# Reading a minibinder interface, one swap at a time

The target is an HU domain-containing protein.

Target sequence: MATIRETILEYPSIEDMESFLDKVVFVKRGINPEAECTTENMKQVGLCVADTYAMLVNSQDFSENKLSITHPRSFYVQTAKQLYIENGEPEKAGKLGKRIIIKGKAGNRW

Starting minibinder sequence: DIVFMAIILPQFVRTTRNIIRQGPPNAREIFQIMMPQIRRMIRRARRAPPEVREEARRFIRMAHRMMRELRRVLHSQ

Predicted starting complex, target first:
Amino acid sequence: MATIRETILEYPSIEDMESFLDKVVFVKRGINPEAECTTENMKQVGLCVADTYAMLVNSQDFSENKLSITHPRSFYVQTAKQLYIENGEPEKAGKLGKRIIIKGKAGNRW
Amino acid sequence: DIVFMAIILPQFVRTTRNIIRQGPPNAREIFQIMMPQIRRMIRRARRAPPEVREEARRFIRMAHRMMRELRRVLHSQ
Repeated sequence: MATIRETILEYPSIEDMESFLDKVVFVKRGINPEAECTTENMKQVGLCVADTYAMLVNSQDFSENKLSITHPRSFYVQTAKQLYIENGEPEKAGKLGKRIIIKGKAGNRW
Repeated sequence: DIVFMAIILPQFVRTTRNIIRQGPPNAREIFQIMMPQIRRMIRRARRAPPEVREEARRFIRMAHRMMRELRRVLHSQ
């Protein structure tokens, strides 16, 4: 038996971002990571991975090479987009990878 | 365990295959990143205890078929 957490950790680089998963993704999506992973909830696994990769590619730490990142930005962008499309959130795929410069939000000044 | 890897492997392959079919300029790089994850699962299945050895063998055959599929898709790009 495997938990949702264990399943998500099979994706490349996720183990380096487990804090973001725990503090943001699981909370935001209302997911119990210790629940058994089933074919019924595999869509949520894909969406959690997509959220994590989307956060990674938009982070300032990624831009400054401060993270232990072993793969190019394009891998994370493309994989997150495909996971959003495959798992029923294609609108999020369309927004990902575009640089949106919004005053007040650029650089997370708040 | 083997049952768990059999659940995740098809999604790994489907996602990778669909990206490569779109023909991005970095398709080979995507393939090179995803393939080691599948190989790691195969290594874990090879170390399975005797109680699940038959299940492990079935998983390994499936994983090799999926890896061949990904190679074919990559070469068609």

None of these binders has been made or tested, so every structure and binding effect is a computed prediction.

## The central helical face

Trial 1. Binder F12, in helix 1, rests against target E10, Y11 and P12. Judge the F12->Q variant against the starting design, our first parent: does binding drop?

Prediction: Yes, it drops. The variant cannot be placed reliably on the target, so its contacts are unknown. This parent may depend on the ring's nonpolar surface, and it keeps F12.

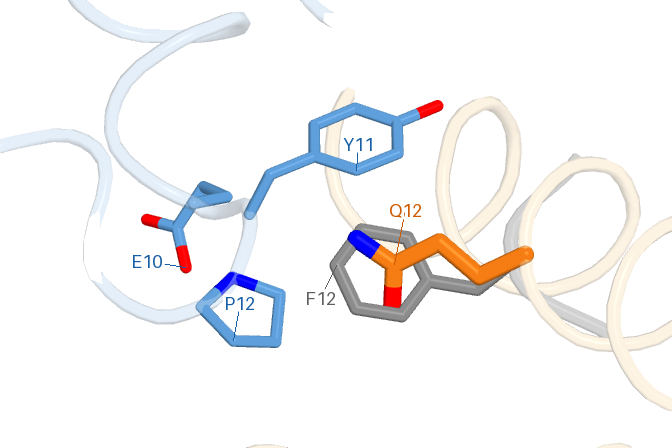
F12->Q beside target E10, Y11 and P12, with the old side chain gray, the new one orange and target residues blue. Each close-up shows one of several predicted models, with close polar atoms joined by dashes; the text follows the consensus of the predictions, so the two can differ.

Trial 2. Binder I33, in helix 2, touches target P12, H71 and F75. Suppose someone swaps in I33->L. Would that be an upgrade for binding?

Prediction: No, a steep downgrade. No dependable bound arrangement emerges. Leucine has the same atoms as isoleucine but branches farther from the backbone, so shape may matter here.

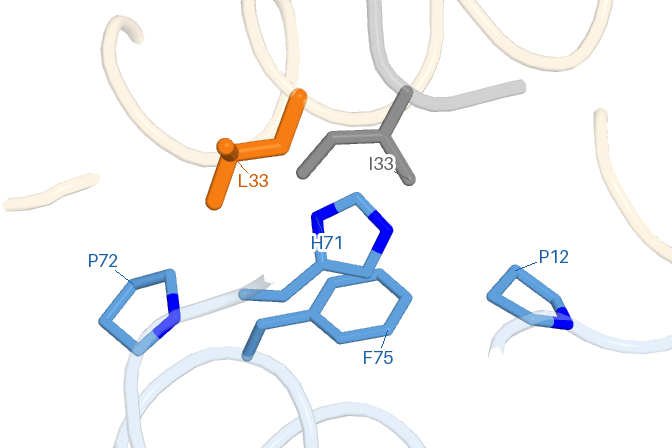
I33->L near target P12, H71, P72 and F75.

Trial 3. Return to binder F12 and its neighbors, target E10, Y11 and P12. Is F12->H an upgrade over the parent for binding?

Prediction: No, it's a large downgrade. Where the binder sits becomes uncertain. Histidine keeps a flat ring, but a smaller and more polar one, which apparently cannot stand in for phenylalanine in this parent.

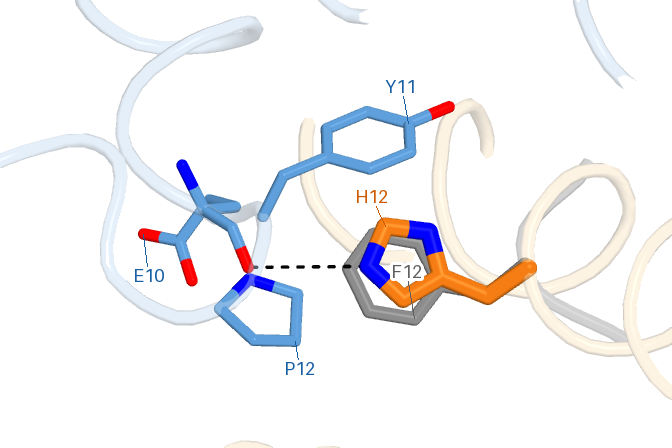
F12->H beside target E10, Y11 and P12.

Trial 4. Binder I19 lies along a target helix, against Q78, T79 and Q82. Is binding impaired by I19->Q?

Prediction: Yes, severely impaired. There is no trustworthy placement to inspect. Even polar residues offer carbon surfaces, and isoleucine probably covers these better than a flexible amide does. The starting design remains the parent.

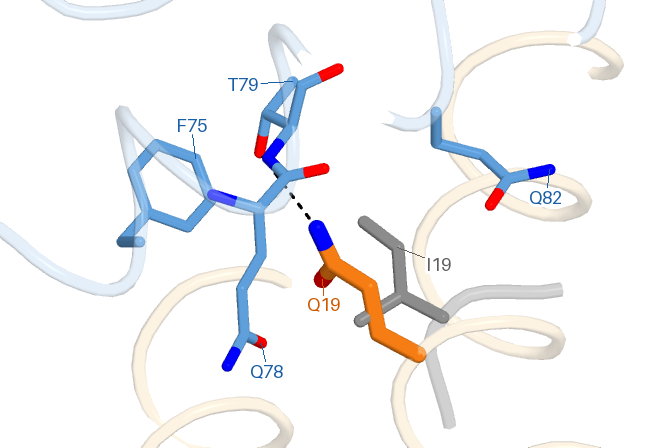
I19->Q among target F75, Q78, T79 and Q82.

## The N-terminal end and the flanking contacts

Trial 5. Binder F4, early in helix 1, leans on target A2, T7 and E10. Judge the F4->A variant: does binding drop?

Prediction: No, it climbs sharply, and this variant becomes the parent. The alanine touches target E6, binder V3 reaches target M1 and A2, and binder Q37 gains a hydrogen bond to the backbone of target E10. Binder I33 loses target P12. Removing the bulky ring plausibly lets this end of the helix settle more comfortably.

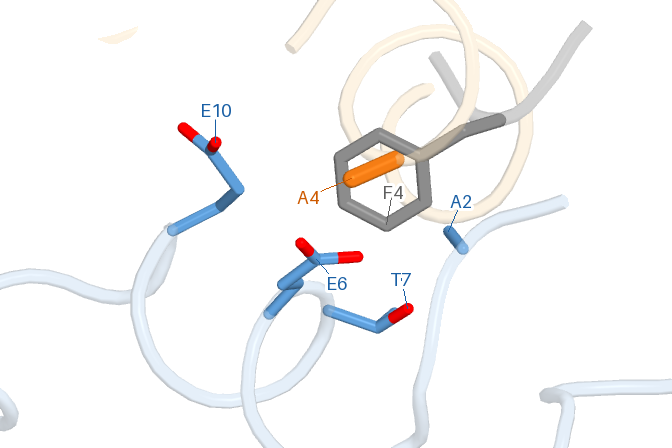
F4->A near target A2, E6, T7 and E10.

Trial 6. Binder I30, in helix 2, sits against the ring of target F75. Suppose someone swaps in I30->F. Would that be an upgrade?

Prediction: No, a major downgrade. The new ring still meets target F75, and binder I33 picks up target P72, but binder N26 loses its hydrogen bond to target Q78. The extra bulk may push helix 2 out of its preferred position.

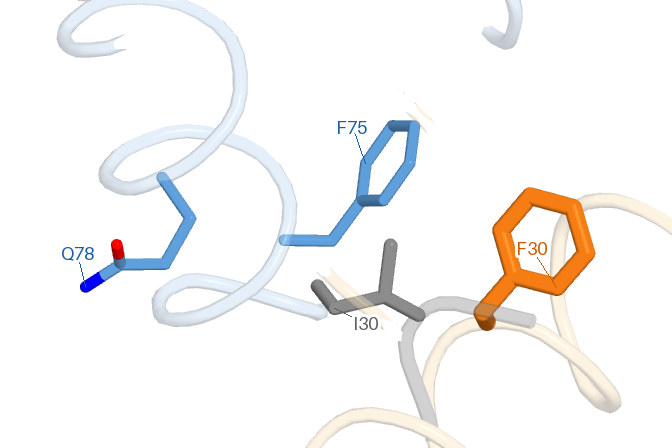
I30->F beside target F75 and Q78.

Trial 7. Binder Q11 forms a hydrogen bond with target Y11 and touches target M42. Is Q11->I an upgrade over the parent?

Prediction: No, it's a heavy downgrade. Isoleucine keeps the contact with target M42, but its side chain cannot hydrogen-bond to the tyrosine. Binder Q37 also loses its bond to the target E10 backbone. The tyrosine's hydroxyl likely needs a polar partner once the binder covers it.

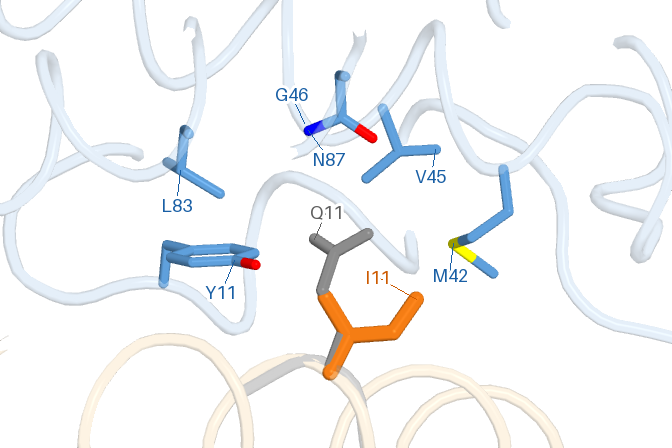
Q11->I among target Y11, M42, V45 and L83.

Trial 8. In the current parent, binder I33 contacts target H71 and F75. Is binding impaired by I33->T?

Prediction: No, it's roughly preserved, and the parent keeps isoleucine. Threonine touches the same target residues. Like isoleucine, and unlike leucine, it branches at the first side-chain carbon. This beta-branching may be what the site prefers, although leucine was tried in a different parent.

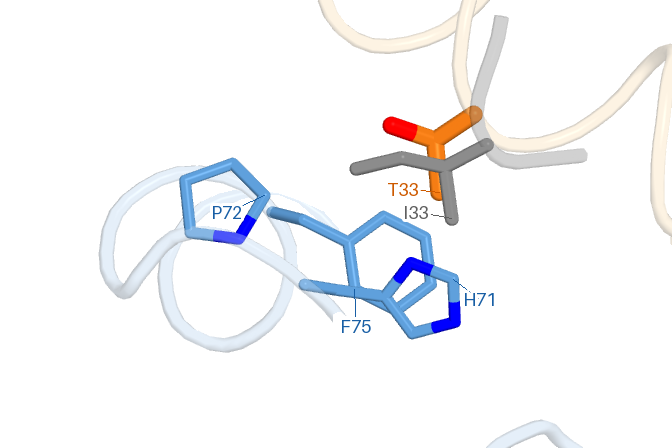
I33->T near target H71, P72 and F75.

Trial 9. Binder A4 touches target E6. Judge the A4->T variant: does binding drop?

Prediction: Yes, it drops. Threonine reaches target A2 and T7 as well as E6, but binder V3 loses target M1 and A2. Together with the phenylalanine comparison, this suggests that a larger residue here makes its own contacts at its neighbor's expense.

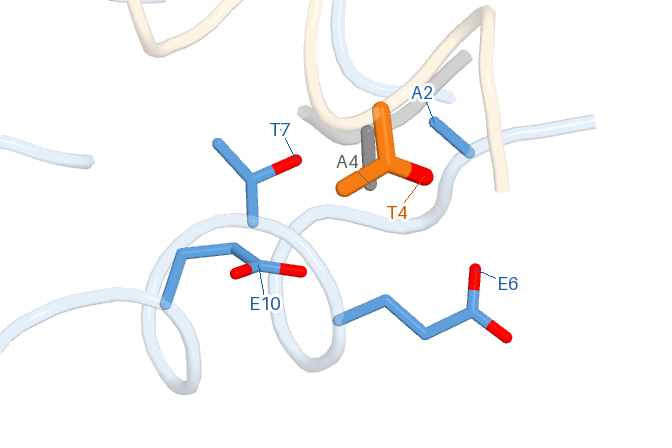
A4->T near target A2, E6, T7 and E10.

Trial 10. Binder D1, in the loop that starts the chain, lies close to target E6, which is also negatively charged. Suppose someone swaps in D1->M. Would binding benefit?

Prediction: No, it's a downgrade. Methionine removes the like-charge pairing but finds no lasting partner, and binder V3 loses target M1. Aspartate often stabilizes the start of a helix, which might outweigh the repulsion, though the contacts cannot confirm this.

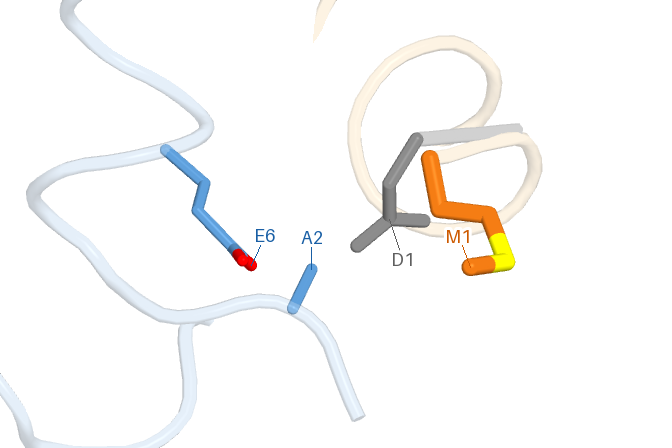
D1->M beside target A2 and E6.

## Around target Y11 and M42

Trial 11. Binder Q37 touches target P12 and hydrogen-bonds to the backbone of target E10. Is Q37->L an upgrade over the parent, which still carries only F4->A?

Prediction: No, it's a sideways move, and glutamine stays. Leucine keeps the proline contact and gives up the hydrogen bond, while binder I33 gains target P72. Either that bond contributes little or nonpolar contact makes up for it.

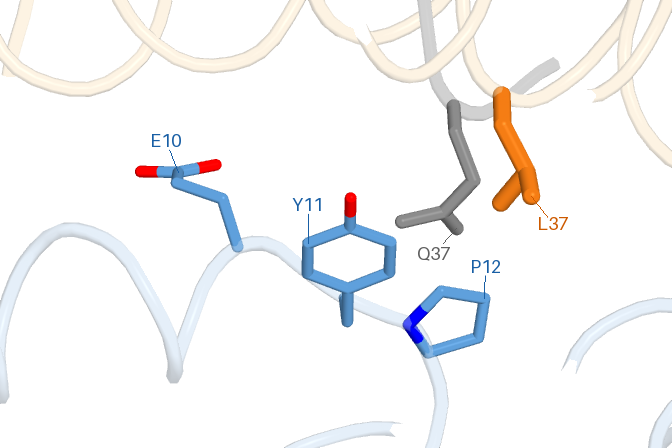
Q37->L near target E10, Y11 and P12.

Trial 12. Binder F12 now rests against target Y11 and P12. Is binding impaired by F12->Q in this parent?

Prediction: Not at all; it's enhanced, and the swap is carried forward. Glutamine touches target Y11 and hydrogen-bonds to the target E10 backbone. Binder Q11 adds a bond to the backbone of target M42, and binder I33 reaches target P72. The same swap was unfavorable in trial 1, and the parents differ only by F4->A. Perhaps the smaller residue lets helix 1 sit where glutamine can find a partner.

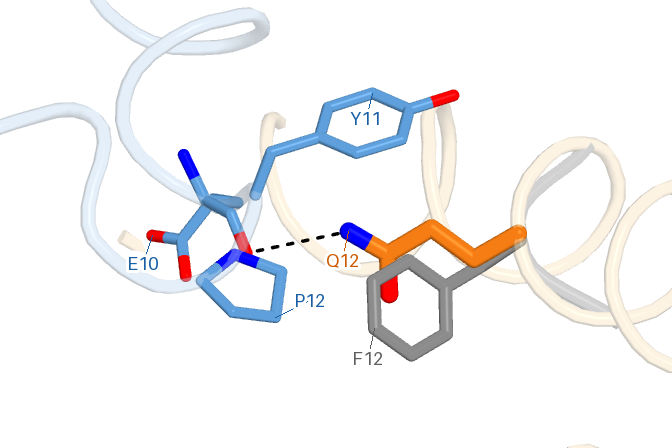
F12->Q beside target E10, Y11 and P12.

Trial 13. Binder I7 lies against target M42. Judge the I7->L variant: does binding drop?

Prediction: No, it climbs, giving a new parent. Leucine trades target M42 for target T7, C37, T38 and T39, and binder T15 gains target T79. Binder A4 loses target E6, binder Q37 loses target P12, and binder Q12 loses its bond to the target backbone. Leucine's more distant branch probably fits the neighboring patch well enough to outweigh those losses.

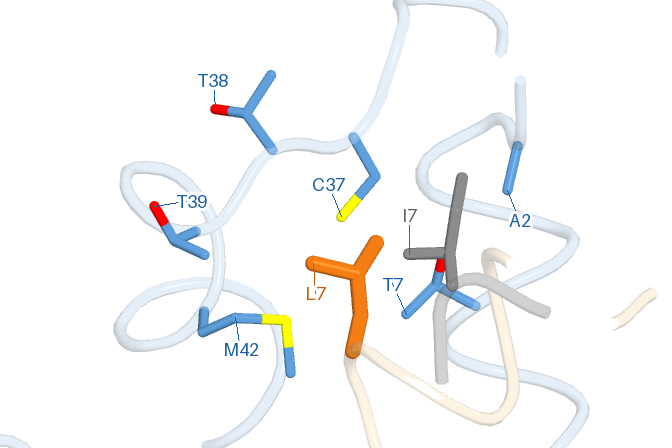
I7->L among target T7, C37, T38, T39 and M42.

## Along the target helix bearing F75

Trial 14. Binder I19 now contacts target Q78 and Q82. Suppose someone swaps in I19->Y. Would that be an upgrade for binding?

Prediction: No, a downgrade. Tyrosine keeps both partners, but binder T15 loses target T79, binder N18 loses target Q82, and binder Q22 no longer hydrogen-bonds to target Q82. The large ring may hold its neighbors away. With glutamine also unfavorable, the position seems to suit a compact, nonpolar side chain.

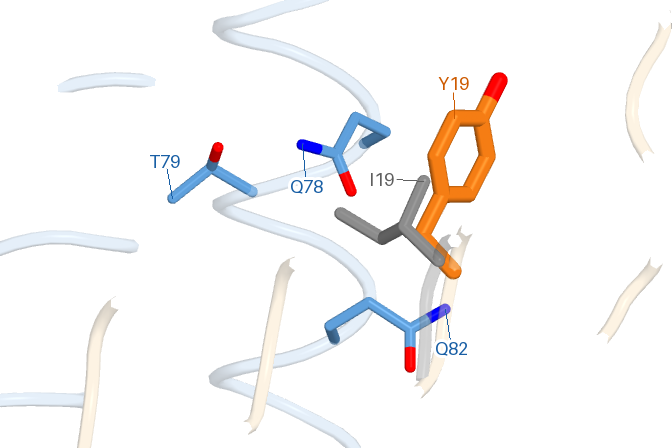
I19->Y near target Q78, T79 and Q82.

Trial 15. Binder E29, in helix 2, touches target P72 and hydrogen-bonds to target S74. Is E29->D an upgrade over the parent?

Prediction: No, it's a sideways move, so glutamate stays. Aspartate keeps the charge but is one carbon shorter and only grazes target S74. The lost contacts presumably contribute little.

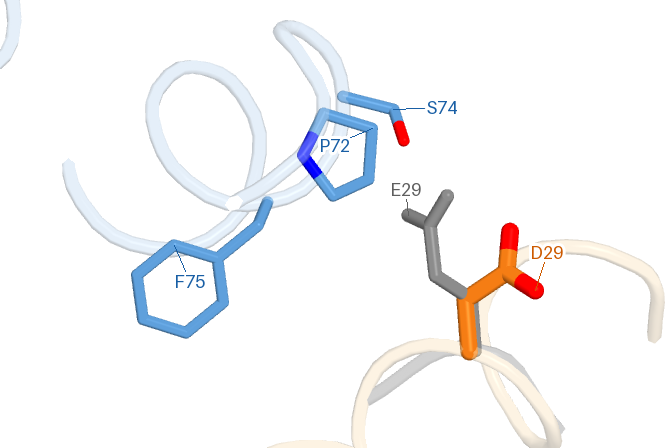
E29->D near target P72, S74 and F75.

## The early turns of helix 1

Trial 16. Binder I8 sits against target E10 and Y11. Is binding impaired by I8->P?

Prediction: No, it's about the same, and the parent is unchanged. Proline touches target T7 and Y11. Binder A4 regains target E6, binder Q12 regains its bond to the target E10 backbone, and binder T15 shifts from target T79 to L83. Binder L7 loses target T39, and binder N26 loses target Q78. Proline usually strains a helix, but that may cost less near the helix's start, and the contact changes may cancel out.

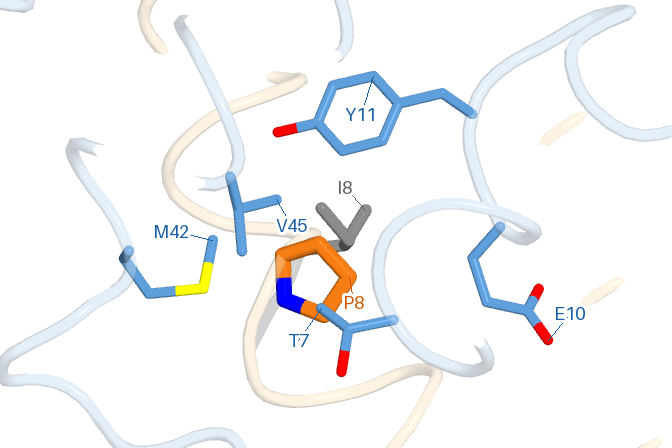
I8->P among target T7, E10, Y11 and M42.

Trial 17. Binder V3 touches target M1 and A2. Judge the V3->R variant: does binding drop?

Prediction: No, it holds steady, and valine stays. Arginine keeps only target A2, while binder Q12 recovers its bond to the target E10 backbone. At this edge of the interface, a long charged side chain can probably point into water.

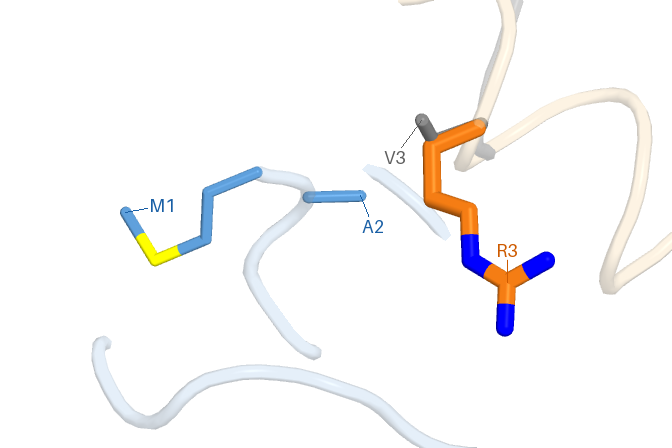
V3->R beside target M1 and A2.

## The whole interface

The best design overall carries F4->A, F12->Q and I7->L. It is predicted to bind far better than the start, and its interface is modelled with confidence.

Final sequence: DIVAMALILPQQVRTTRNIIRQGPPNAREIFQIMMPQIRRMIRRARRAPPEVREEARRFIRMAHRMMRELRRVLHSQ

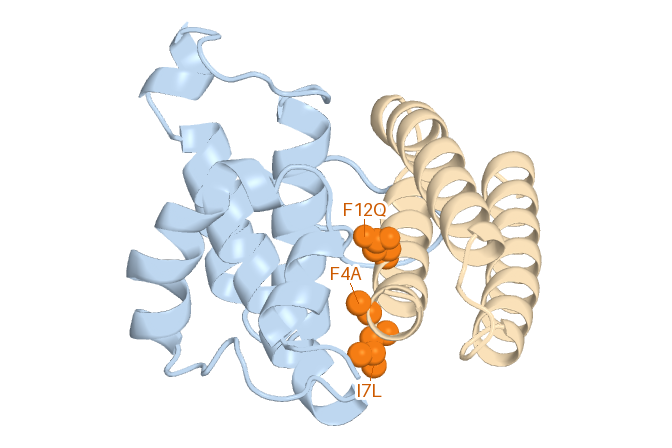
The final complex, with the target pale blue, the binder pale orange and side chains that differ from the start as orange spheres.

On binder helix 1, the predictions favor a small alanine at position 4, leucine at 7 against target T7 and C37 to T39, and glutamine at 11 to hydrogen-bond with target Y11 and the M42 backbone. Glutamine is favored at binder position 12 when position 4 is alanine, but not when it is phenylalanine, so a swap can be worth revisiting after the parent changes. Farther along, compact binder I19 covers target Q78 and Q82. Binder T15 and N18 hydrogen-bond to target E86, though no trial changes them.

On binder helix 2, the predictions favor isoleucine at 30 and a beta-branched residue at 33, both against target F75. Binder R44 forms a modelled salt bridge with target E10, whose importance is untested. Binder positions 3, 8, 29 and 37 each tolerate the one alternative tried.

The swaps to avoid in the binder, by these predictions, are added bulk at 4, aromatic rings at 19 or 30, glutamine at 19, histidine at 12, leucine at 33, methionine at 1, and a nonpolar replacement for the hydrogen-bonding glutamine at 11.